Student: I have a helical minibinder of 83 residues, modelled against an SRPBCC family protein from Bacteroidota. These are the sequences.
Target: MTIIKSNRESIGAPAEAIFNLLADYRNFNELLPEQVTNWKVSGDACSFTIKGMADISLKISQRLPNTQVIYSSLNASPFSFELVFNIEANSLSSFITCEFRGDLNPMLQMLAKAPLQNFVNMILDRLKFHFES
Starting binder: SEEEKRELFKEFFEEDPEETKEDFLKYIPFEYLSFLFLKEEEEYFDPEEISEEAIEAIENGDYEGLFEIKLELDEALEEAAEQ

Here is the predicted structure of the unmutated complex.
């Protein structure tokens, strides 16, 4: 099990507002670059494509009000993973972390560590931008 | 360290070049996605072109060439992240 944790981000919004955005899988596209393609929402899942090379489908597998949202991959390609968003209220603002949890072989873990680290950090930066822009 | 990573990469490549190919090709789209997050307005690489270069290196038994592709992408990613 490969675990990669983001920086702890401070966002100027209440925990409930952040939770409501994350807890609706239709909003996940707002956290992604515009260049991803084939964005779809269907049933209780969302999906997108990275340059015709990787197809990713996600659903929310855990909603703990105002504290946690977990997205889980629906397919094993390129690998099975979860994104764990933890929310901690701090007065009128919140602290947020994102954690990638995936089943990567040692070679793939060595290759993907850096881009996955940037991925979990940058998702939070886009979440921050949504509330503070 | 870079040298430790190079030795591990060589060991993986020598043990199972086809699995190394599969893993490298699985990694490339995530490296590309990471670049899109950091430099959304600039294009740093074409993932299809990089995949073709990786396949050629593997077919030639050129593990050093393949590792150099990884190093170049990581350096570009670090530079992009330093904004």
């Amino acid at each position: 099990m490969t675990i990669i944790k983001s920086n702890r981000e401070s966002i100027g919004a209440p925990a409930e507002a952040i939770f409501n955005l994350l807890a609706d899988y239709r909003n996940f596209n707002e956290l992604l670059p515009e260049q991803v393609t084939n964005w779809k929402v269907s049933g209780d899942a969302c999906s997108f494509t990275i340059k015709g090379m990787a197809d990713i489908s996600l659903k929310i597998s855990q909603r703990l009000p105002n504290t946690q949202v977990i997205y889980s991959s629906l397919n094993a390609s390129p690998f099975s993973f979860e994104l764990v968003f933890n929310i901690e209220a701090n007065s009128l603002s919140s602290f947020i972390t994102c954690e990638f949890r995936g089943d990567l072989n040692p070679m793939l873990q060595m290759l993907a560590k850096a881009p996955l680290q940037n991925f979990v950090n940058m998702i939070l930066d886009r979440l921050k931008f949504h509330f503070e822009s | 360290s870079e040298e430790e990573k190079r030795e591990l990469f060589k060991e993986f490549f020598e043990e199972d070049p086809e699995e190394t190919k599969e893993d490298f090709l699985k990694y490339i789209p995530f490296e590309y996605l990471s670049f899109l997050f950091l430099k959304e307005e600039e294009e740093y690489f074409d993932p299809e072109e990089i995949s073709e270069e990786a396949i050629e290196a593997i077919e030639n038994g050129d593990y050093e060439g393949l590792f150099e592709i990884k190093l170049e992408l990581d350096e570009a990613l670090e530079e992009a992240a330093e904004q």
How does the starting design sit?

Tutor: Mostly on its second helix. There the binder's Phe37 packs against the target's Leu32, Pro33, Phe119, Met122, Ile123 and Arg126, while its Tyr27 rests on the target's Leu111 and Pro115. Helix 1 adds Phe9 and Phe12 near the target's Met107, and binder residues around 46 to 48 approach the target's Lys51. Every structure and every binding effect we discuss is a computed prediction, not a measurement.

Student: Round one combines p.Phe9Ile, p.Lys26Met and p.Glu31Leu. Phe9 packs on the target's Met107 and Met110, Lys26 on its Pro78 and Leu108, and Glu31 only grazes Pro115. Which direction does the affinity for the target move?

Tutor: Downward, by prediction, so the start remains the running best. Ile9 keeps both methionines, Met26 trades Leu108 for Phe79, and Leu31 now packs on Pro115. Those contacts look sound, so they don't explain the decline, though Phe30, Phe37 and Leu38 each lose a contact elsewhere.

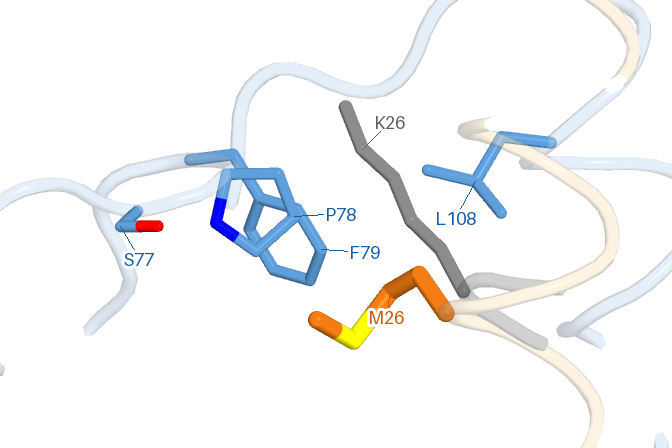
The binder's p.Lys26Met, old side chain gray and new one orange, beside the target's Ser77, Pro78, Phe79 and Leu108 in blue. Throughout, dashed lines are the polar contacts of just the one model drawn; the text goes by what most predictions agree on, which may be fewer bonds.

Student: Next come p.Phe9Gln, p.Ile28Phe and p.Leu33Phe. Phe9 touches the same two methionines, Ile28 brushes the target's Met53, and Leu33 packs on its Pro33, Ile50 and Phe119. Is the trio an upgrade over the running best for binding?

Tutor: No, it's predicted to be a large downgrade, and the start stands. Phe33 and Phe28 actually gain packing, but Gln9 hardly reaches Met107. A polar side chain probably suits that greasy methionine patch poorly, though the three mutations can't be separated.

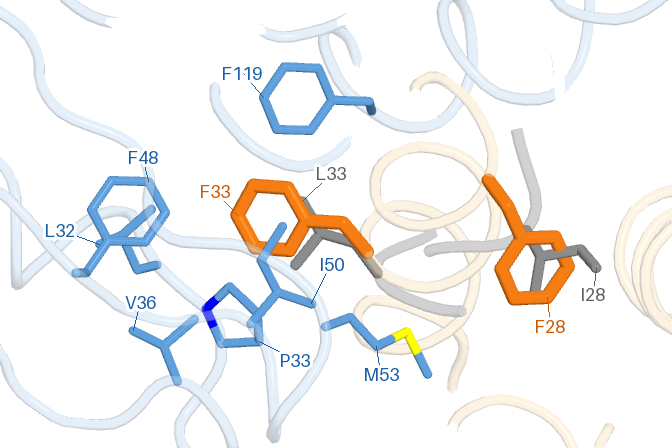
The binder's p.Leu33Phe and p.Ile28Phe near the target's Pro33, Ile50, Met53 and Phe119.

Student: I'm tempted to drop p.Tyr27Asn, p.Leu36Phe and p.Asp46Glu from the panel. Tyr27 packs on the target's Leu111 and Pro115, Leu36 on its Pro33 and Gln35, and Asp46 sits at the edge of Lys51. Would that mean missing a better binder?

Tutor: No, drop them; predicted binding declines sharply, and the start is still the running best. The model can't place this variant reliably, so there are no new contacts to read. One plausible factor is Asn27, which is smaller and more polar than the ring it replaces against Leu111 and Pro115.

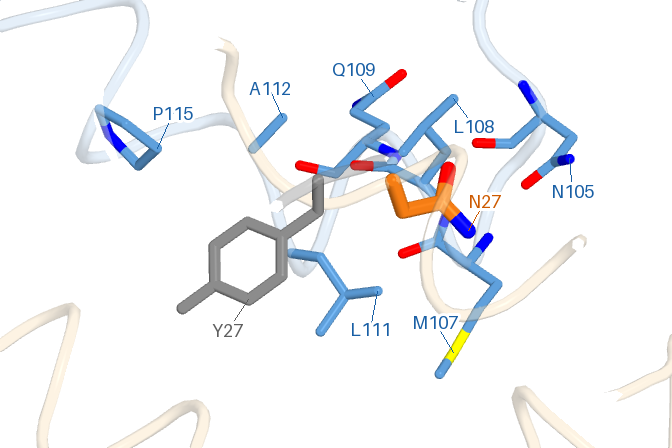
The binder's p.Tyr27Asn, laid onto the earlier design's pose, near the target's Leu108, Leu111 and Pro115.

Student: True or false: p.Phe30Leu, p.Phe37Met and p.Ala81Val together would boost the binder's affinity for the target? Phe30 packs on the target's Ile56, Pro78 and Phe79, Phe37 has the broad contacts you described, and Ala81 has no steady contact.

Tutor: True, predicted affinity goes up, and all three mutations enter the running best. Leu30 packs on Met53 and Phe79, Met37 keeps everything Phe37 touched except Leu32, and Val81 just reaches Asn118. Elsewhere, the binder's Glu19 gains a hydrogen bond to Asn105, and Lys26 gains one to the backbone of Pro78. Perhaps the slimmer, flexible side chains let the helix settle better, but no single mutation can claim the credit.

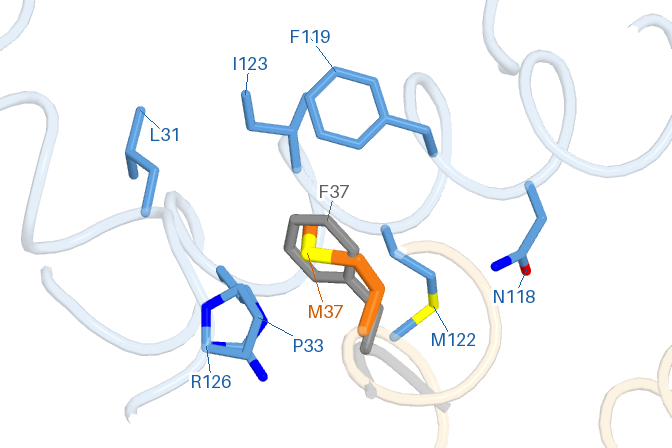
The binder's p.Phe37Met among the target's Pro33, Phe119, Met122, Ile123 and Arg126.

Student: On that background, take p.Phe12Leu, p.Lys26Arg and p.Glu31Lys. Phe12 packs on the target's Pro106 and Met107, Lys26 on Pro78 and Leu108 with its new hydrogen bond, and Glu31 grazes Pro115. Which direction does affinity move?

Tutor: Downward, and far, in the predictions; the running best is unchanged. Oddly, all three new residues reproduce the old contacts, including Arg26's hydrogen bond to the Pro78 backbone. The contacts simply don't account for this drop.

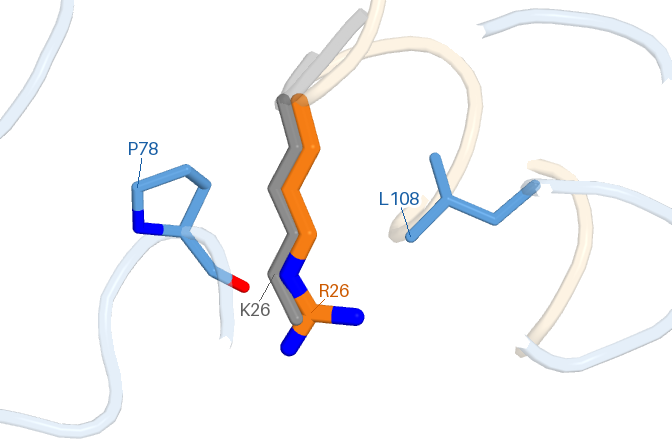
The binder's p.Lys26Arg beside the target's Pro78 and Leu108.

Student: Then p.Phe9Ser, p.Leu30Tyr and p.Pro47Ser. Phe9 covers Met107 and Met110, Leu30 covers Met53 and Phe79, and Pro47 packs on the target's Lys51. Is this an upgrade?

Tutor: No, it's a steep downgrade as modelled, and nothing carries forward. The predicted pose is too uncertain to say what the new residues touch. Ser9 is small and polar, so it likely leaves the methionines poorly covered, but the other two changes may matter as well.

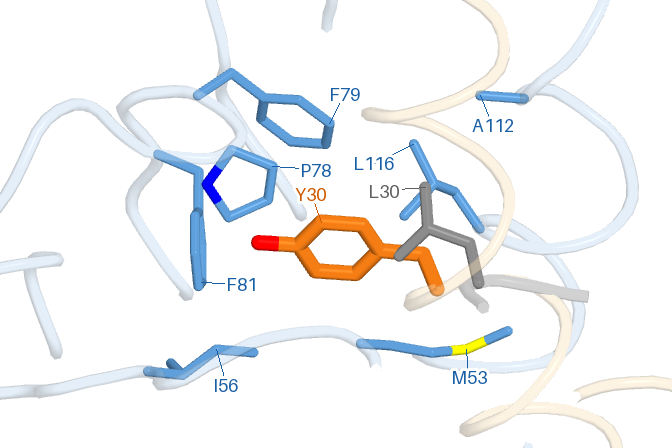
The binder's p.Leu30Tyr near the target's Met53, Ile56, Pro78, Phe79 and Leu116.

Student: Should I drop p.Phe12Leu, p.Phe24Ile and p.Leu25Tyr, or would I miss a better binder? Phe12 packs on Pro106 and Met107, Phe24 on the target's Leu111, and Leu25 barely meets its Gly52.

Tutor: Drop them; binding is predicted to fall a long way, leaving the running best as it was. Again no dependable pose emerges. Losing two aromatic rings at once may strip useful hydrophobic surface from this side, though Tyr25 could equally be to blame.

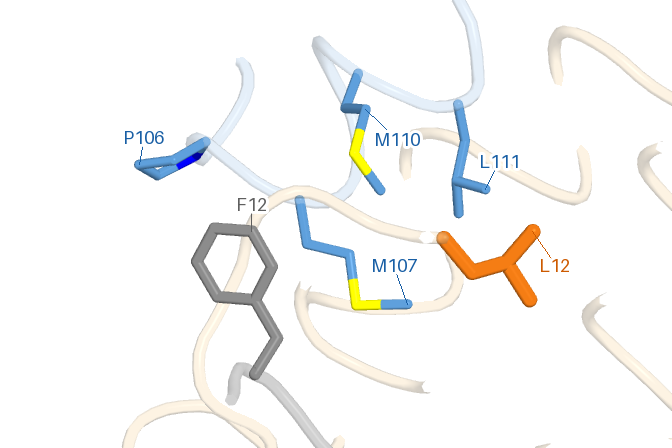
The binder's p.Phe12Leu, laid onto the earlier design's pose, near the target's Pro106, Met107, Met110 and Leu111.

Student: True or false: p.Asp46Lys, p.Pro47Val and p.Glu48Lys would boost affinity? In the running best, Asp46 forms a salt bridge with the target's Lys51, and Pro47 and Glu48 both pack on that lysine.

Tutor: False; predicted affinity goes down, and by a lot. The running best holds. The complex can't be placed with confidence, but charge offers a likely reason: two acidic residues become lysines right beside a target lysine, so attraction turns to repulsion.

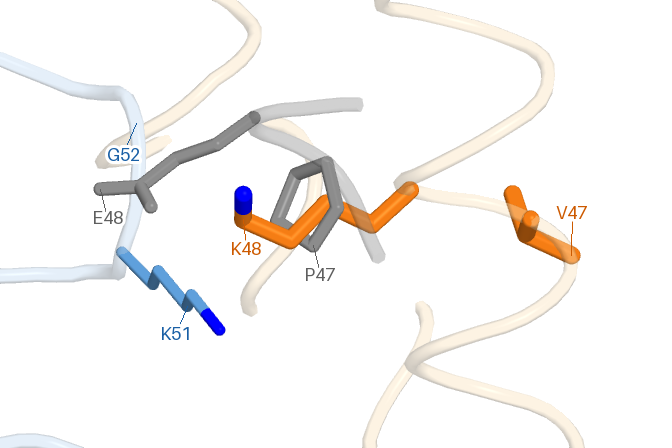
The binder's p.Glu48Lys and p.Pro47Val, laid onto the earlier design's pose, near the target's Lys51 and Gly52.

Student: Now p.Lys5Asn, p.Tyr32Gln and p.Glu40Arg. Lys5 skims the target's Met110 and Tyr32 packs on Lys51. Glu40 has a salt bridge with the target's Arg126 and a backbone hydrogen bond to its Gln35, but also sits near the like-charged Glu34. Where does affinity go?

Tutor: Sharply downward, according to the model, so the running best stays. With no reliable pose, the cause is open. Arg40 would escape the like charge of Glu34 only to meet another in Arg126, which may contribute.

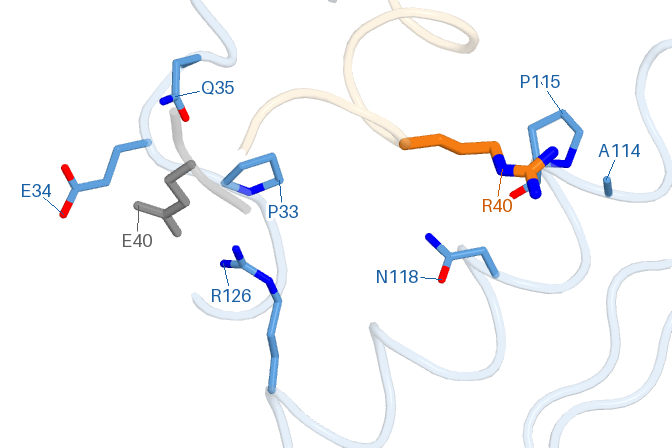
The binder's p.Glu40Arg, laid onto the earlier design's pose, near the target's Glu34, Gln35 and Arg126.

Student: What about p.Thr20Met, p.Tyr27Phe and p.Leu36Phe? Thr20 packs on Met107, Tyr27 on Leu111 and Pro115, and Leu36 on Pro33 and Gln35. Is that an upgrade?

Tutor: No, it's a predicted downgrade, and the running best is kept. All three replacements hold their predecessors' contacts, while Phe9 loses its packing on Met107. That one loss is a thin explanation, so the reason remains unclear.

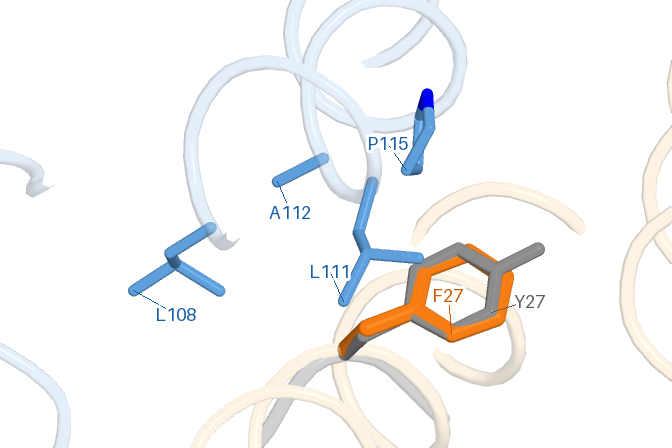
The binder's p.Tyr27Phe near the target's Leu108, Leu111, Ala112 and Pro115.

Student: I'm tempted to drop p.Glu40Asp, p.Glu42Asp and p.Leu77Phe. Glu40 has its mixed surroundings, Glu42 touches nothing steadily, and Leu77 packs on the target's Ala114 and Pro115. Would I miss a better binder?

Tutor: No, it's expected to bind about the same, so the running best doesn't change. Asp40 keeps the salt bridge with Arg126 and the like charge near Glu34, and Phe77 shifts to Asn118 and Met122. Both acidic swaps preserve charge, which probably helps explain the small effect.

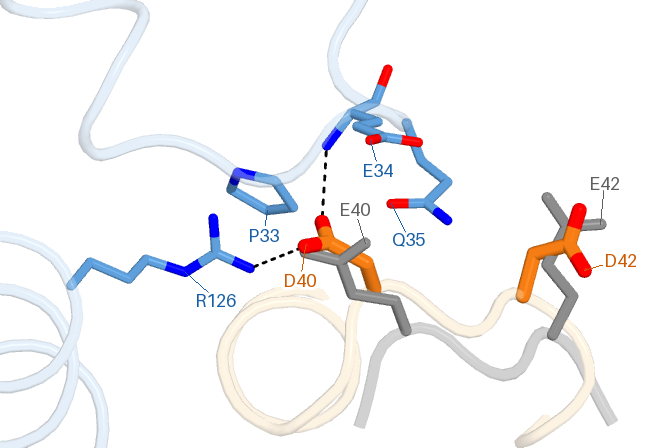
The binder's p.Glu40Asp and p.Glu42Asp near the target's Pro33, Glu34, Gln35 and Arg126.

Student: True or false: p.Asp23Ile, p.Glu48Tyr and p.Leu77Asn would boost affinity? Asp23 hydrogen-bonds to the target's Asn105 and packs on Met107 and Leu108, Glu48 packs on Lys51, and Leu77 on Ala114 and Pro115.

Tutor: False; predicted affinity goes down, and the running best survives. Ile23 still packs well and Tyr48 gains a hydrogen bond to the Lys51 backbone, but Asn77 scarcely touches Asn118. Ile23's side chain can't hydrogen-bond to Asn105, and Glu19's bond there disappears too. Leaving that polar residue unsatisfied may be part of the cost.

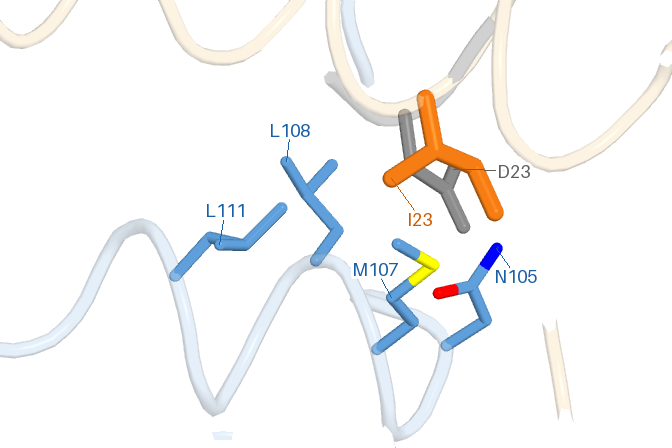
The binder's p.Asp23Ile near the target's Asn105, Met107, Leu108 and Leu111.

Student: Then p.Phe12His, p.Glu40Gln and p.Glu42Ser, with Phe12 on Pro106 and Met107, Glu40 between Glu34 and Arg126, and Glu42 free of steady contacts. Which way does affinity move?

Tutor: Nowhere in the predictions; it stays put, as does the running best. His12 keeps only Met107, and Gln40 and Ser42 make no steady contact. Neutral Gln40 gives up the attraction to Arg126 but also the like charge near Glu34, so the two may roughly cancel.

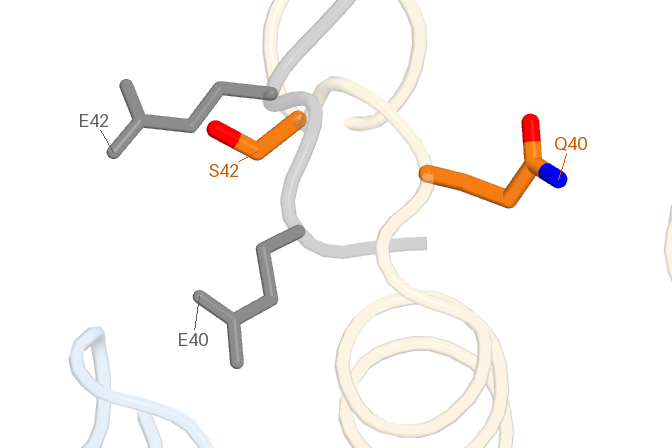
The binder's p.Glu40Gln and p.Glu42Ser, with the old binder laid onto the new pose and no target residue close enough to be drawn.

Student: Next, p.Ser34Gln, p.Asp46Ala and p.Pro47Arg. Ser34 packs on Pro115 and hydrogen-bonds to its backbone and to Asn118, Asp46 has the Lys51 salt bridge, and Pro47 packs on Lys51. Is it an upgrade?

Tutor: No, the model calls it a severe downgrade, and the running best remains. No trustworthy pose comes out. Near Lys51 the binder loses a negative charge and gains a positive one, a likely handicap, while the bulkier Gln34 may also fit badly.

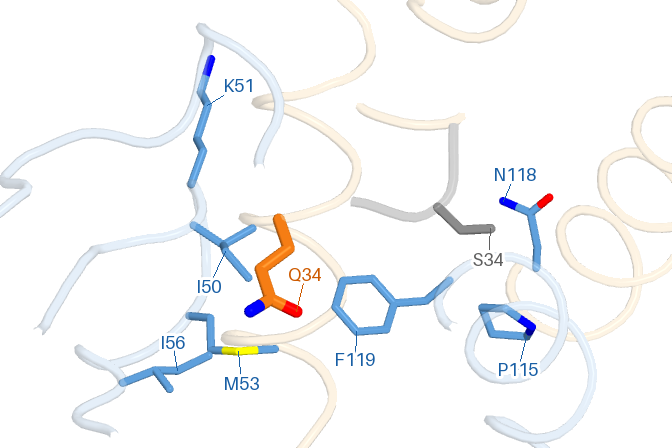
The binder's p.Ser34Gln, laid onto the earlier design's pose, near the target's Pro115, Asn118 and Phe119.

Student: Consider dropping p.Leu36Ala, p.Glu40Pro and p.Lys70Phe. Leu36 packs on Pro33 and Gln35, Glu40 is as before, and Lys70 packs on the target's Leu111. Would that lose a better binder?

Tutor: Yes, keep them; they are predicted to bind better, and all three join the running best. Ala36 still packs on Pro33 and Gln35, Pro40 retains the backbone hydrogen bond to Gln35 without the salt bridge, and Phe70 packs on Leu111. A greasy ring plausibly suits Leu111 better than a charged lysine does, but the trio was only judged together.

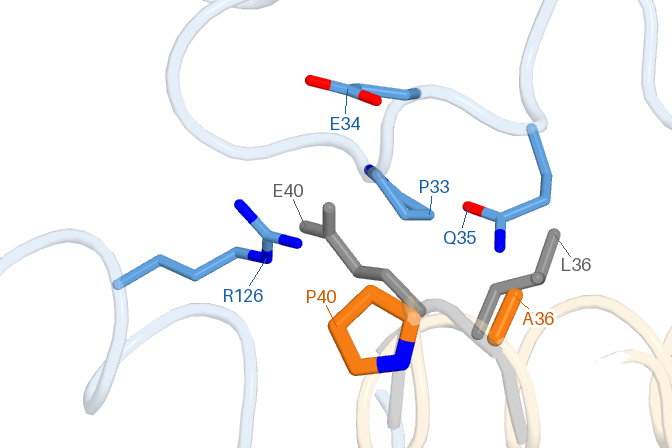
The binder's p.Glu40Pro and p.Leu36Ala near the target's Pro33, Glu34, Gln35 and Arg126.

Student: True or false: p.Tyr27Trp, p.Leu30Tyr and p.Phe70Asn would boost affinity from there? Tyr27 sits on Leu111 and Pro115, Leu30 on Met53, Phe79 and Leu116, and Phe70 on Leu111.

Tutor: False; affinity is predicted to go down, and the running best stays. Trp27 spreads over more of the target, from Phe79 to Leu116, Tyr30 moves to Ala54, Ile56 and Pro78, and Asn70 still meets Leu111. Yet Glu19 and Lys26 lose their hydrogen bonds to Asn105 and the Pro78 backbone, which may outweigh the added packing.

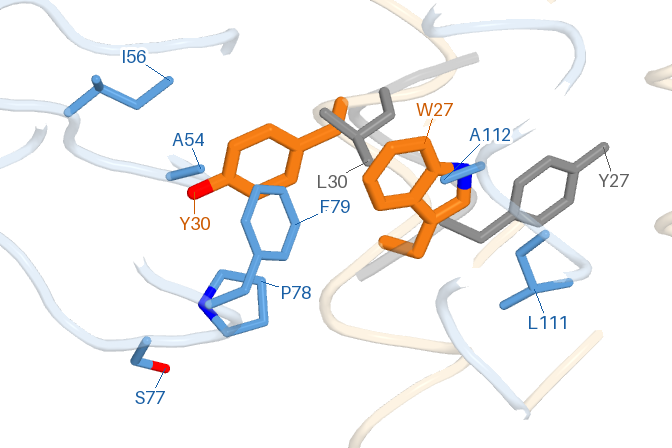
The binder's p.Tyr27Trp and p.Leu30Tyr near the target's Ala54, Ile56, Pro78, Phe79 and Leu111.

Student: And p.Phe12Leu, p.Pro29Ala and p.Glu31Phe? Phe12 packs on Pro106, Met107 and Met110, Pro29 on Gly52 and Met53, and Glu31 skims Pro115. Which direction?

Tutor: Nowhere; predicted affinity stays level, so nothing is carried forward. Leu12 gives up only Met110, Ala29 keeps Met53, and Phe31 still just skims Pro115. The contacts change little, in keeping with the result.

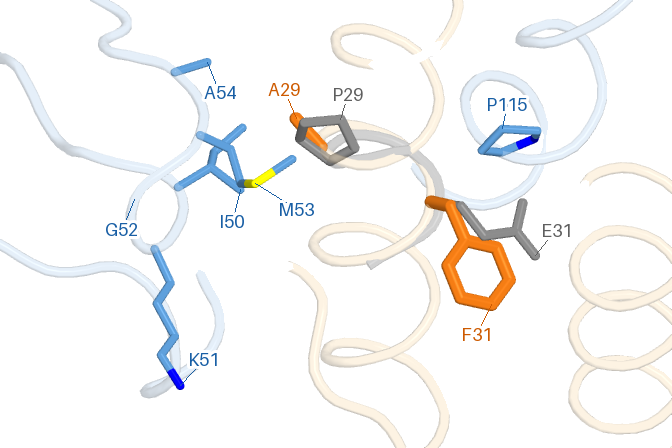
The binder's p.Pro29Ala and p.Glu31Phe near the target's Gly52, Met53 and Pro115.

Student: Now p.Pro29Ala with p.Phe35Tyr and p.Leu38Val. Pro29 is as before, Phe35 has no steady target contact, and Leu38 packs on Asn118 and Met122. Is it an upgrade?

Tutor: No, it's a sideways move by prediction, and the running best is unchanged. Ala29 keeps Met53, Val38 keeps Met122, and Tyr35 still makes no steady contact. The core packing largely survives, which probably explains the flat result.

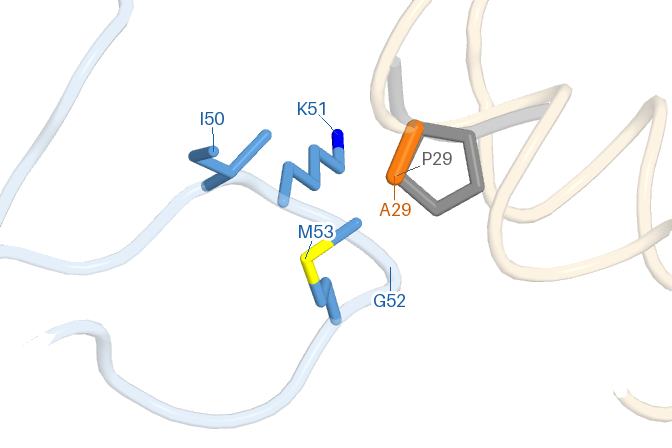
The binder's p.Pro29Ala near the target's Ile50, Lys51, Gly52 and Met53.

Student: So which design finishes on top?

Tutor: The one carrying Leu30, Ala36, Met37, Pro40, Phe70 and Val81. It is predicted to bind far better than the start.
Best design: SEEEKRELFKEFFEEDPEETKEDFLKYIPLEYLSFAMLKPEEEYFDPEEISEEAIEAIENGDYEGLFEIFLELDEALEEAVEQ

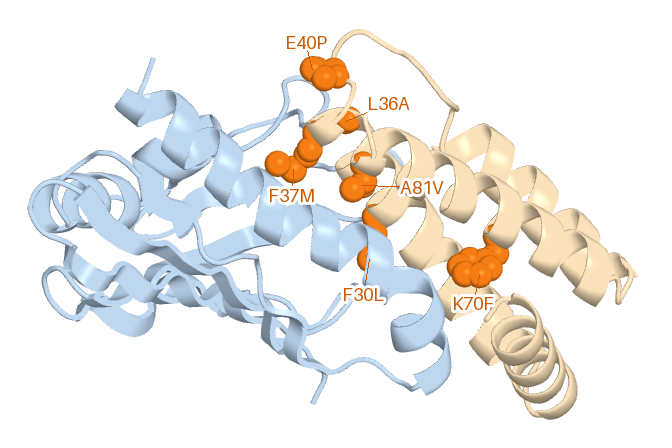
The whole final complex, with the target in pale blue, the binder in pale orange and the side chains that differ from the start as orange spheres.

Student: What does this target want from a binder, then?

Tutor: The predictions favor a greasy second helix with a few well-placed polar groups. Leu33 and Met37 fill the area around the target's Pro33 and Phe119, Leu30 covers Met53 and Phe79, and Tyr27 covers Leu111 and Pro115. Asn, Phe and Trp at 27 all appear in declining sets, as does Tyr at 30 both times, so I'd leave those positions alone. On helix 1, keep Phe9 over the methionines: Ile, Gln and Ser there all come with losses. Phe70 looks like a good partner for Leu111.

For polar contacts, keep Glu19 and Asp23 facing Asn105, and the small Ser34 by Pro115 and Asn118. Near Lys51, hold on to Asp46 and Glu48 and avoid adding positive charge.

Some positions look forgiving. At 40, Asp and Gln are neutral and Pro belongs to an improving set, though Arg falls in a failing one. Ala at 29 is tolerated twice. Leu at 12 is level in one set but sits in two steep declines, so its effect depends on its company or background. Since the mutations always came in threes, treat each of these as a lead to test singly, not a settled rule.